Variants of a nanobody designed against a cupin domain protein

The starting design is a 124-residue nanobody that sits with all three complementarity-determining regions (CDRs) against the loops and strands of a cupin type-2 domain-containing protein from Actinomycetota. All structures and effects on binding described here are computed predictions, not laboratory measurements.

Target: MQVLSSAGRFAPPDPGEGRRYTEELRVPDLSVGTYCIPVGGEDTQSPHTEDEVYVVAAGRARLTAESGTVDVGPGSVVFVPAGEEHRFTDITEDLTVLVFFGPAEYTRRDA

Starting design: EVQLVESGGGLVQPGGSLRLSCAASRNRLEYYNMYWVRQAPGKGLEWVSEIHPSGGTTKYPDSVKGRFTISRDNAKNTLYLQMNSLRPEDTAVYYCAAPKGGNGQPTLSDLEYRGQGTLVTVSS

This is the structural model for those sequences.
Amino acid sequence: MQVLSSAGRFAPPDPGEGRRYTEELRVPDLSVGTYCIPVGGEDTQSPHTEDEVYVVAAGRARLTAESGTVDVGPGSVVFVPAGEEHRFTDITEDLTVLVFFGPAEYTRRDA
Amino acid sequence: EVQLVESGGGLVQPGGSLRLSCAASRNRLEYYNMYWVRQAPGKGLEWVSEIHPSGGTTKYPDSVKGRFTISRDNAKNTLYLQMNSLRPEDTAVYYCAAPKGGNGQPTLSDLEYRGQGTLVTVSS
């Protein structure tokens, strides 16, 4: 059993960056990270090669995707299939998101 | 997959200007952090510019800062590079690029989506 004590906690981006992503767990079938985007930041991610679940731990924003746009806030759970174009927009409160990939992020990058 | 086509290269004298374009035909660039990279003859890839999805933040290495300007028009699904005060050392094939998947900061090797490039030659 491993406790991910820093997961789901806001950490501000480095100066000159608009967001911070920190991977806290990596095993072959799963990776877990924390994605932080403050008010005034920008989501600069690219569409993932793996299936993904977001769990919003804190903050408020929109998640804009090919399949539609939804408002997200604490407790929101969103599935984004591999390859779907999406990004967080309209961040109105500092956003903290737990990110789960199955399999681990980048496993299917060359598939 | 992301499909990109670069254009606007050519022969220009030192001190001249060129504007490069990058069009995407199957992807909405508004979802991508976009890059220009270049490869001089016999050299590896070199990062030239970065632009955030909204166009609000741009970044440049010192070698081109103040001379090159990246921009995007998301409504036209097009990325641009304005190159001014061109020097012979700017001679290269220029590619627009996007990283293939991830929340981390991409490296040059992560910029897997590139077109065929457009040649810029700066010579007297």
């Amino acid at each position: 059993m491993q406790v991910l004590s820093s997961a789901g906690r806001f950490a501000p981006p480095d100066p000159g960056e608009g967001r911070r992503y920190t991977e806290e767990l990596r095993v072959p079938d799963l990776s877990v990270g924390t994605y932080c985007i403050p008010v005034g930041g920008e989501d600069t991610q690219s569409p993932h090669t793996e299936d993904e679940v977001y769990v919003v731990a804190a903050g408020r924003a929109r998640l804009t995707a090919e399949s539609g746009t939804v408002d997200v806030g604490p407790g929101s759970v969103v599935f984004v299939p591999a390859g779907e174009e999406h990004r967080f927009t309209d961040i109105t409160e500092d956003l903290t998101v737990l990110v789960f990939f199955g399999p681990a992020e980048y496993t299917r990058r060359d598939a | 997959e992301v499909q990109l086509v670069e254009s606007g290269g050519g022969l220009v004298q030192p001190g001249g200007s060129l504007r490069l374009s990058c069009a995407a035909s199957r992807n909405r660039l508004e979802y991508y952090n976009m890059y220009w990279v270049r490869q001089a003859p016999g050299k590896g890839l070199e990062w030239v510019s970065e632009i955030h999805p909204s166009g609000g933040t741009t970044k440049y290495p010192d070698s081109v800062k103040g001379r090159f300007t990246i921009s995007r028009d998301n409504a036209k699904n097009t990325l641009y590079l304005q190159m001014n005060s061109l020097r012979p050392e700017d001679t290269a094939v220029y590619y627009c690029a996007a990283p293939k998947g991830g929340n981390g900061q991409p490296t040059l090797s992560d910029l897997e989506y590139r077109g065929q490039g457009t040649l810029v030659t700066v010579s007297s």

Numbering runs sequentially along each chain and follows no antibody scheme. CDR1 lies around target Glu85 and Arg87, CDR2 meets target Glu42 and Thr44, and CDR3 follows the target loop containing Ser46 and Pro47 and reaches Arg109. Each variant is compared with its parent, the best design up to that point.

The first variant combines S54Y and N103Y. Binder Ser54 hydrogen-bonds to target Glu42, while Asn103 touches target Tyr21 and hydrogen-bonds to Arg19, His48 and Glu105. The pair is predicted to leave the nanobody binding less tightly. No reliable pose emerges, so the contacts offer no explanation.

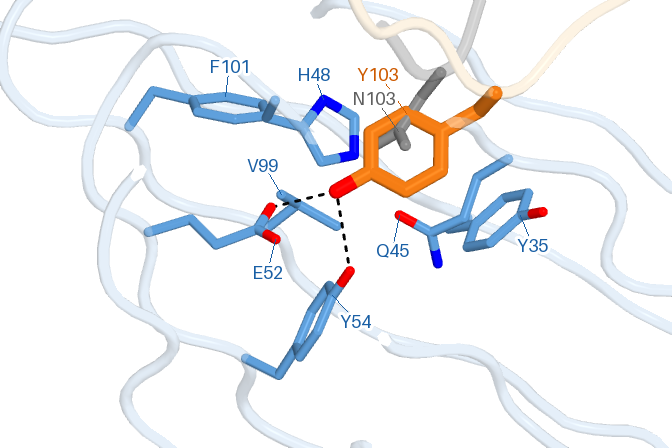
N103Y is shown near target Tyr35, Gln45, His48 and Phe101, with the old side chain gray, the new one orange and the target residues blue. These views use one predicted model apiece and draw its polar contacts as dashes; the description keeps to bonds found in a majority of the models.

E112Q changes a CDR3 glutamate that forms a salt bridge with target Arg109 and lies close to target Asp110. With E112Q, the modelled binder grips the target far better. Gln112 rests against Arg109, and binder Asn103 gains contact with target Tyr35. Relief from repulsion by the aspartate probably outweighs the lost salt bridge. This variant becomes the parent.

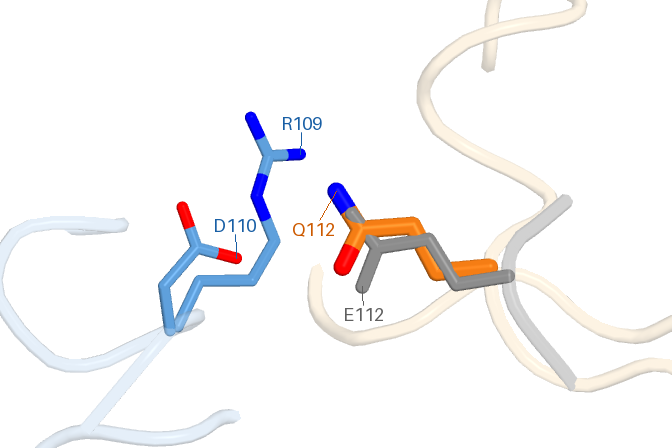
E112Q is shown beside target Arg109 and Asp110.

D110W replaces the binder's own Asp110, which is salt-bridged to target Arg109. It leaves the nanobody a weaker predicted binder. Trp110 lies against target Tyr106 and Arg109, while binder Asn103 and Gln105 gain hydrogen bonds and Asn103 leaves target Tyr35. These gains apparently do not repay the lost charge pair.

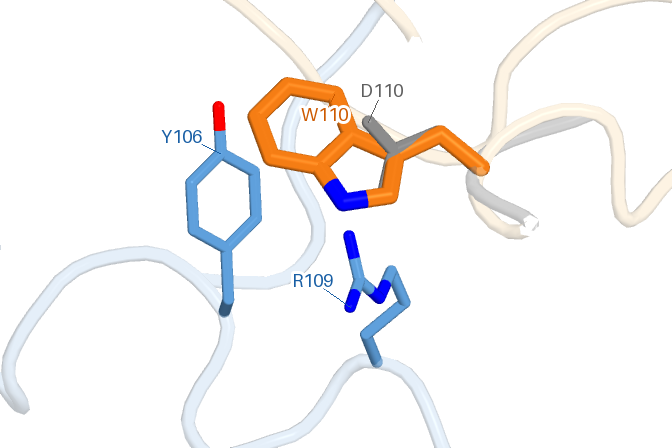
D110W is shown with target Tyr106 and Arg109.

Y31H and S54M alter a CDR1 tyrosine nestled against target Thr64, Ala65, Glu85, His86 and Arg87, and the serine bonded to target Glu42. With both mutations, the complex is expected to form far less readily. The binder cannot be placed with confidence, and either change could be responsible.

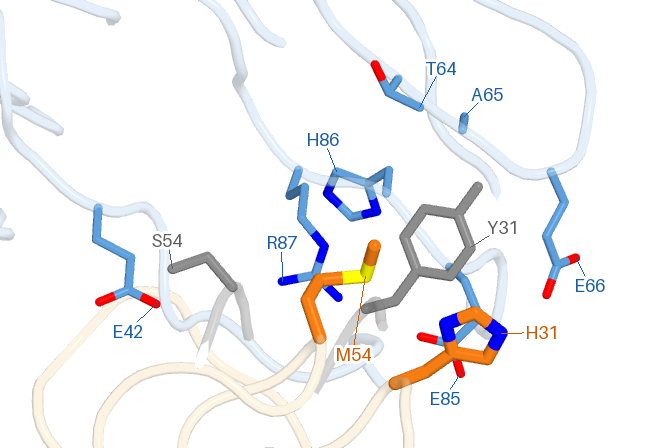
Y31H and S54M are shown with target Glu42, Thr64, Glu85 and Arg87.

D110Y puts tyrosine in place of the binder aspartate paired with target Arg109. By prediction, it leaves the nanobody binding less tightly. Tyr110 contacts target Tyr106 and Arg109, and the backbone of binder Gly104 switches partners from target Arg19 to Tyr106. As with tryptophan, a ring seems a poor substitute for the charge.

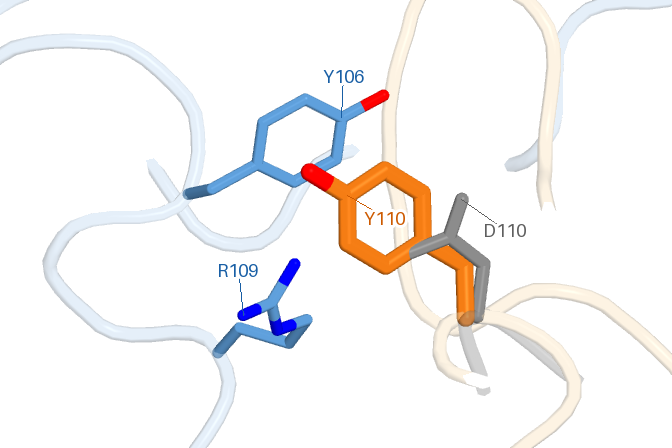
D110Y is shown with target Tyr106 and Arg109.

N27Y and D110W together replace a CDR1 asparagine that hydrogen-bonds to target Glu85 and the aspartate that pairs with target Arg109. With them, the binder is predicted to grip far worse. Its pose is uncertain, though losing polar contacts in two separate loops is a plausible cause.

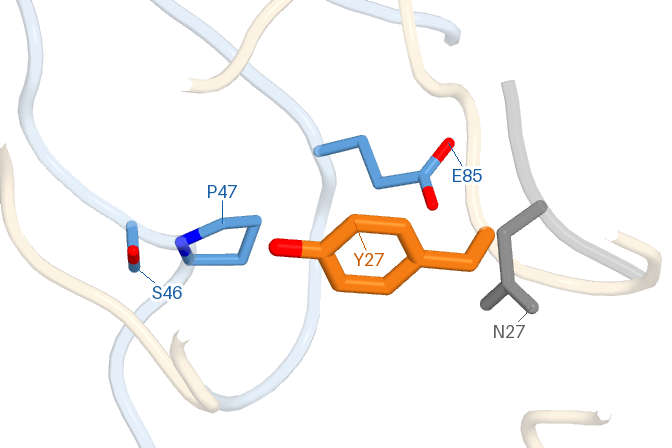
N27Y is shown near target Ser46, Pro47 and Glu85, with the variant laid onto the parent's pose.

Y31G removes the binder ring that lies across target Thr64, Ala65 and Glu85 through Arg87. It leaves the nanobody a far weaker binder in the computation, with no dependable pose. Because the mutation stands alone, it suggests that Tyr31 anchors CDR1 on these strands, although glycine may also loosen the loop.

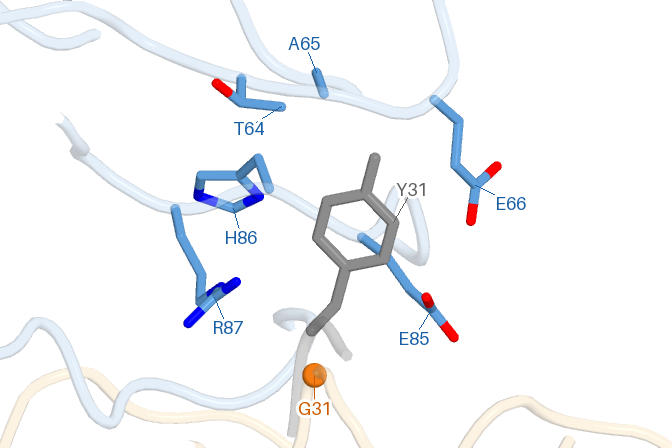
Y31G is shown with target Thr64, Ala65, Glu85, His86 and Arg87.

N103M changes a CDR3 asparagine that, in this parent, touches target Tyr21 and Tyr35 and bonds through its backbone to target Glu105. After this mutation, the complex is expected to form more readily. Met103 keeps those contacts, adds a backbone hydrogen bond to target Arg19 and reaches Gln45, Val99 and Phe101. A flexible, nonpolar side chain probably fills this largely hydrophobic pocket better than a short amide. The parent now carries E112Q and N103M.

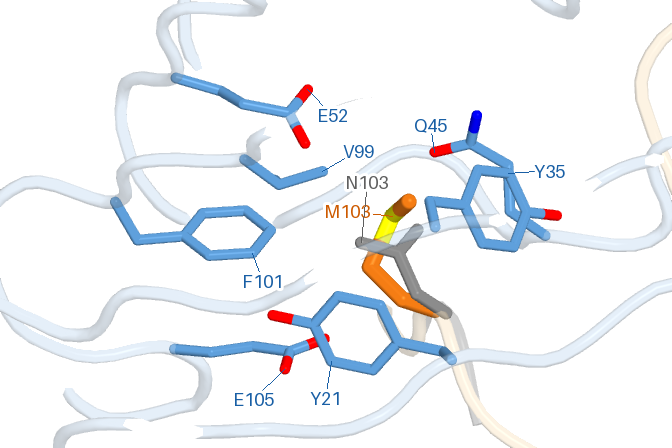
N103M is shown among target Tyr21, Tyr35, Gln45, Val99 and Phe101.

P99N and K100D alter neighbors in CDR3. Pro99 rests on target Ser46, while Lys100 lies along target Thr49 and Arg109 and hydrogen-bonds to the arginine's backbone. The two mutations are predicted to leave the nanobody binding far less tightly. No trustworthy pose results; the loss of proline's rigidity, the charge reversal or both may be to blame.

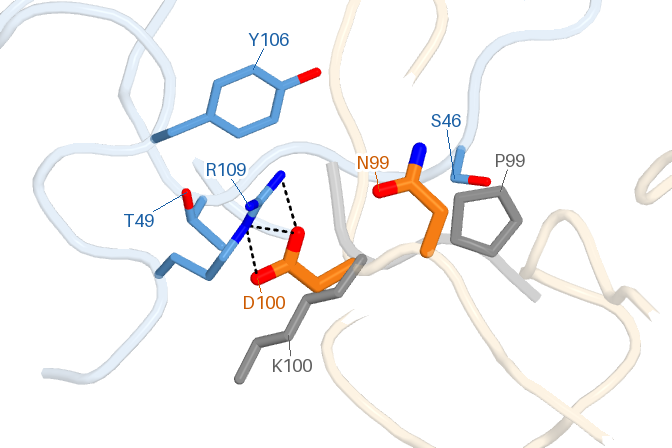
P99N and K100D are shown with target Ser46, Thr49, Tyr106 and Arg109.

G102F adds a side chain to a CDR3 glycine that shares a backbone hydrogen bond with target Ser46. With G102F, the modelled binder grips the target worse. Phe102 retains that bond and touches target Tyr106, and the loop gains further bonds to Ser46. The contacts do not explain the result, but the loop may need glycine's conformational freedom.

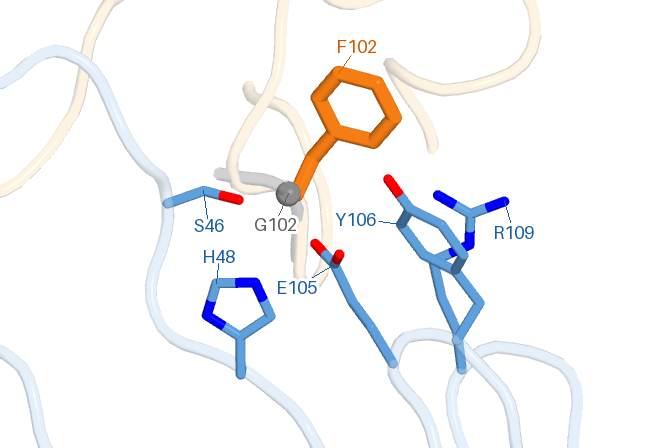
G102F is shown near target Ser46, His48 and Tyr106.

Q112F replaces the binder glutamine that now leans on target Arg109 and hydrogen-bonds to target Asp110. It leaves the nanobody a far weaker predicted binder. Phe112 finds no lasting contact, and binder Lys59 loses its salt bridge to target Glu17. A nonpolar ring probably has little to offer this charged patch.

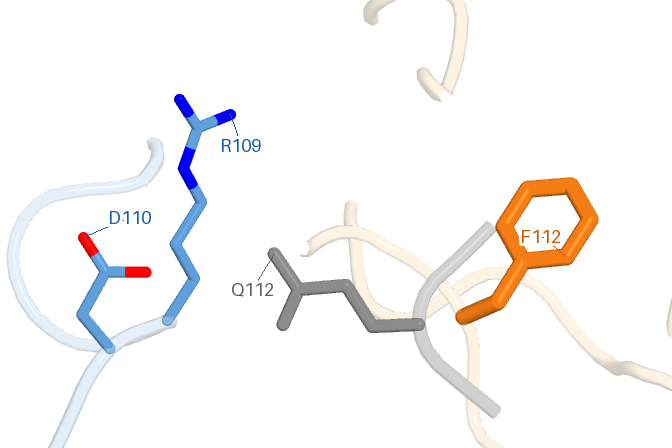
Q112F is shown beside target Arg109 and Asp110.

D110W recurs on the Met103 parent, again replacing the aspartate paired with target Arg109. The complex is expected to form less readily. Trp110 once more settles against target Tyr106 and Arg109, so the preference for the salt bridge appears to hold with either residue at binder position 103.

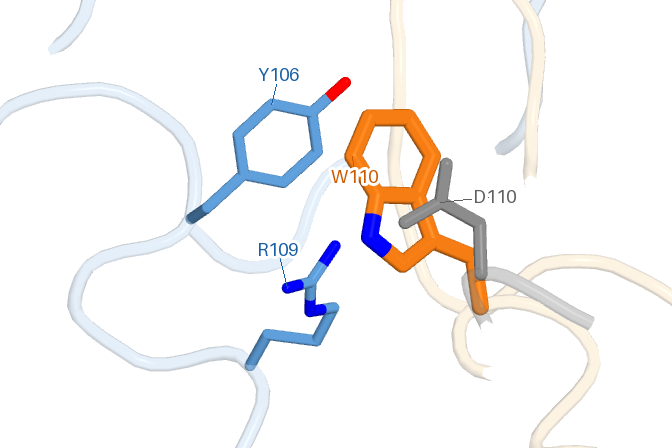
D110W is shown next to target Tyr106 and Arg109.

K100T shortens the binder lysine that spans target Thr49 and Arg109 and bonds to the latter's backbone. By prediction, it leaves the nanobody binding far less tightly. Thr100 still touches Arg109 but loses both Thr49 and the hydrogen bond, which suggests that lysine's reach and terminal amine matter.

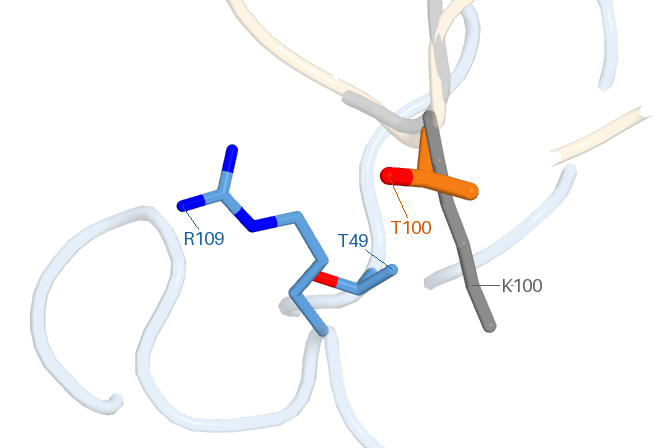
K100T is shown with target Thr49 and Arg109.

Q112D puts an acid in place of the glutamine contacting target Arg109 and Asp110. With Q112D, the binder is predicted to grip worse. Asp112 forms a salt bridge with Arg109, as the starting glutamate does. The nearby target aspartate may again make a negative charge costly.

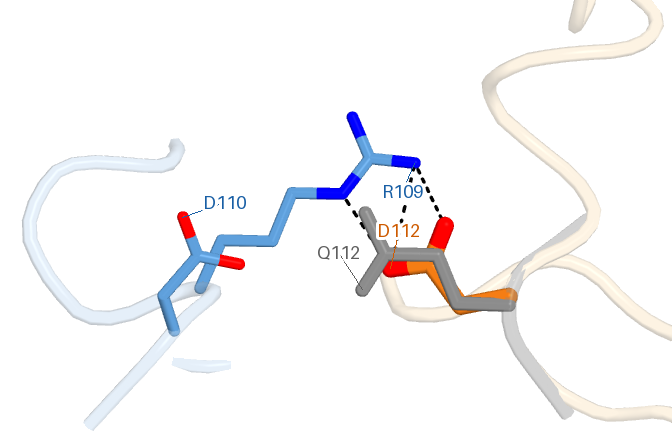
Q112D is shown beside target Arg109 and Asp110.

Q105E changes a CDR3 glutamine that only grazes target Glu17 and Arg19. It leaves the nanobody an about equally good binder in the computation, and the parent is retained. The new glutamate pairs with Arg19 but sits near Glu17, so attraction and repulsion probably cancel.

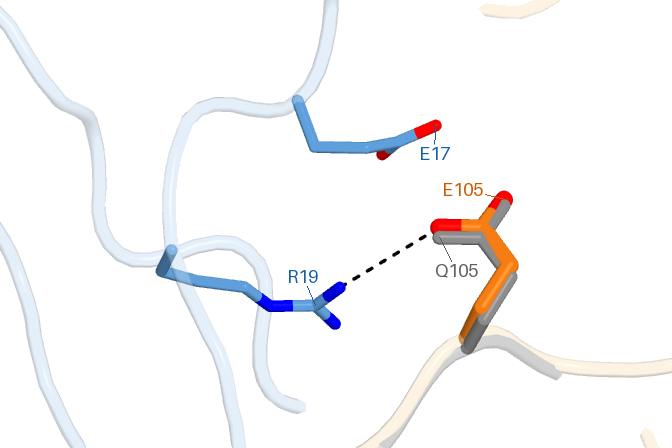
Q105E is shown with target Glu17 and Arg19.

Q112W substitutes tryptophan for the glutamine that meets target Arg109 and Asp110. The complex is expected to form less readily. Trp112 has no stable partner, and although binder Leu111 now touches Arg109, Lys100 loses target Thr49 and its bond to the Arg109 backbone. Like phenylalanine, the large ring seems ill suited to this polar site.

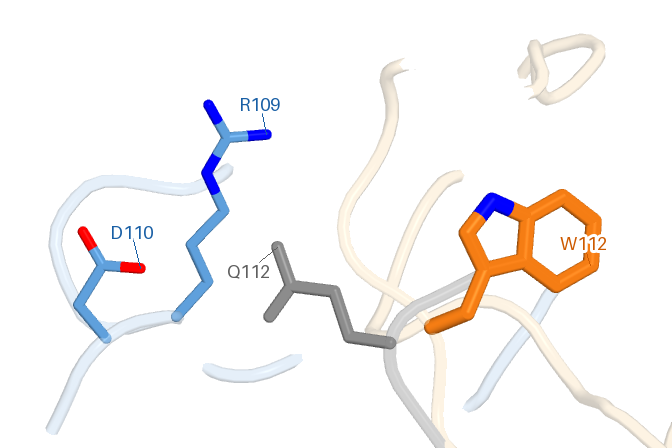
Q112W is shown beside target Arg109 and Asp110.

R28K and H52Y come together. In CDR1, Arg28 bonds through its backbone to target Glu85; in CDR2, His52 touches target Glu42 and Thr44 and hydrogen-bonds to the glutamate. The pair is predicted to leave the nanobody binding more tightly. Lys28 keeps the backbone bond and adds a salt bridge to target Glu66. Tyr52 keeps the packing but bonds instead to the backbone of target Gly18, and binder Lys100 gains a further bond to target Arg109. Either mutation could account for the gain, and both pass into the parent.

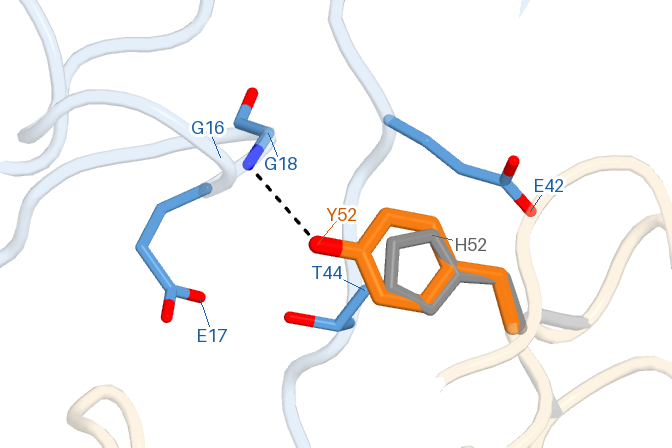
H52Y is shown near target Gly18, Glu42 and Thr44.

Y52G removes the binder ring that covers target Glu42 and Thr44 and bonds to Gly18. With Y52G, the modelled binder grips the target worse. Gly52 scarcely reaches Glu42, suggesting that this position needs a side chain large enough to span the gap.

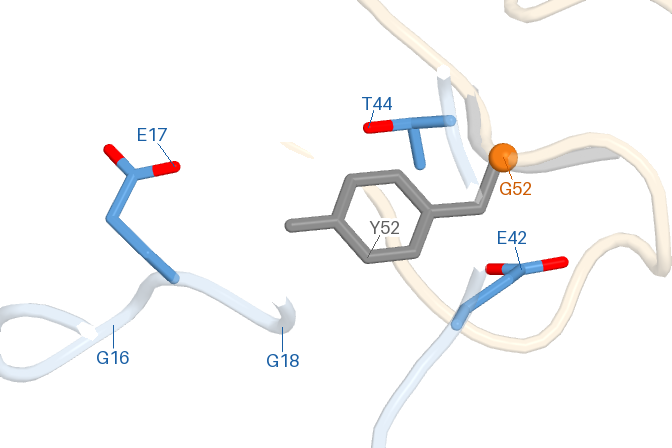
Y52G is shown near target Gly18, Glu42 and Thr44.

K28N and M103Y replace the lysine paired with target Glu66 and the methionine lodged among target Tyr21, Tyr35, Val99 and Phe101. They leave the nanobody a far weaker predicted binder. Asn28 keeps only the backbone bond to target Glu85. Tyr103 stays in the pocket and hydrogen-bonds to target Glu52, but loses His48 and Val99. The missing salt bridge and a poorer fit of the rigid ring may both contribute, and their effects cannot be separated.

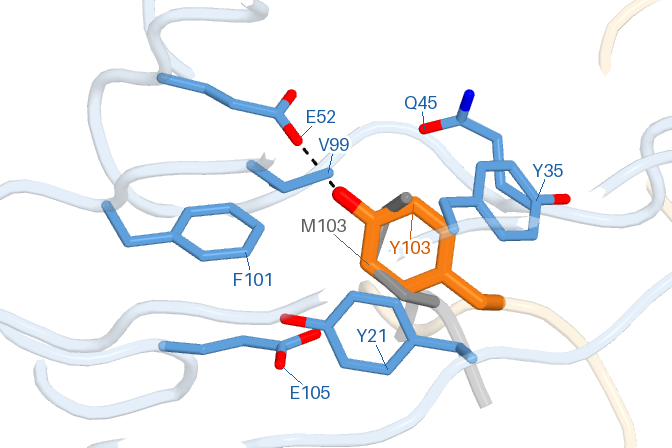
M103Y is shown among target Tyr21, Tyr35, Glu52 and Phe101.

The best design overall carries R28K, H52Y, N103M and E112Q. It has a confidently modelled interface and is predicted to bind far better than the starting design.

Final design: EVQLVESGGGLVQPGGSLRLSCAASRNKLEYYNMYWVRQAPGKGLEWVSEIYPSGGTTKYPDSVKGRFTISRDNAKNTLYLQMNSLRPEDTAVYYCAAPKGGMGQPTLSDLQYRGQGTLVTVSS

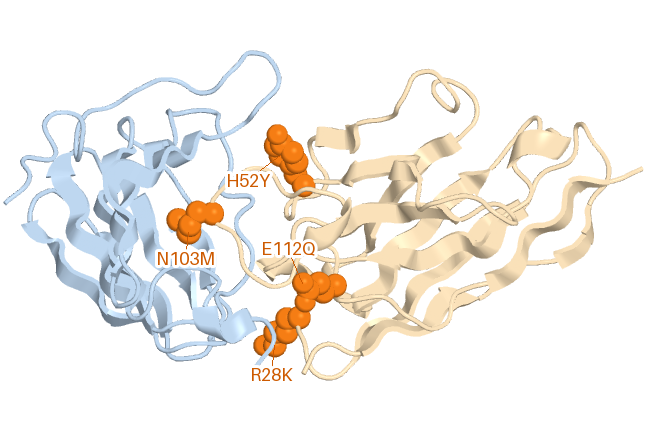
The final complex is shown with the target pale blue, the binder pale orange and the side chains that differ from the start as orange spheres.

Against this target, the predictions favor a binder with a flexible, nonpolar methionine at position 103, in the pocket lined by target Tyr21, Tyr35, Val99 and Phe101, and a tyrosine at 31 over the strands around target His86. Near target Arg109, they favor a long lysine at binder position 100, an aspartate at 110 and a neutral, polar glutamine at 112. Binder Lys28 and Tyr52 are favored as a pair, reaching target Glu66 and Gly18, while position 105 accepts glutamine or glutamate.

The predictions disfavor acids at binder position 112, aromatic rings at 102, 110 and 112, glycine at 31 or 52, and threonine at 100. Tyrosine at 103 is also suspect, though it appears only alongside other mutations. Added contacts alone do not ensure better predicted binding: each side chain seems to need both a suitable shape and a charge compatible with all of its target neighbors.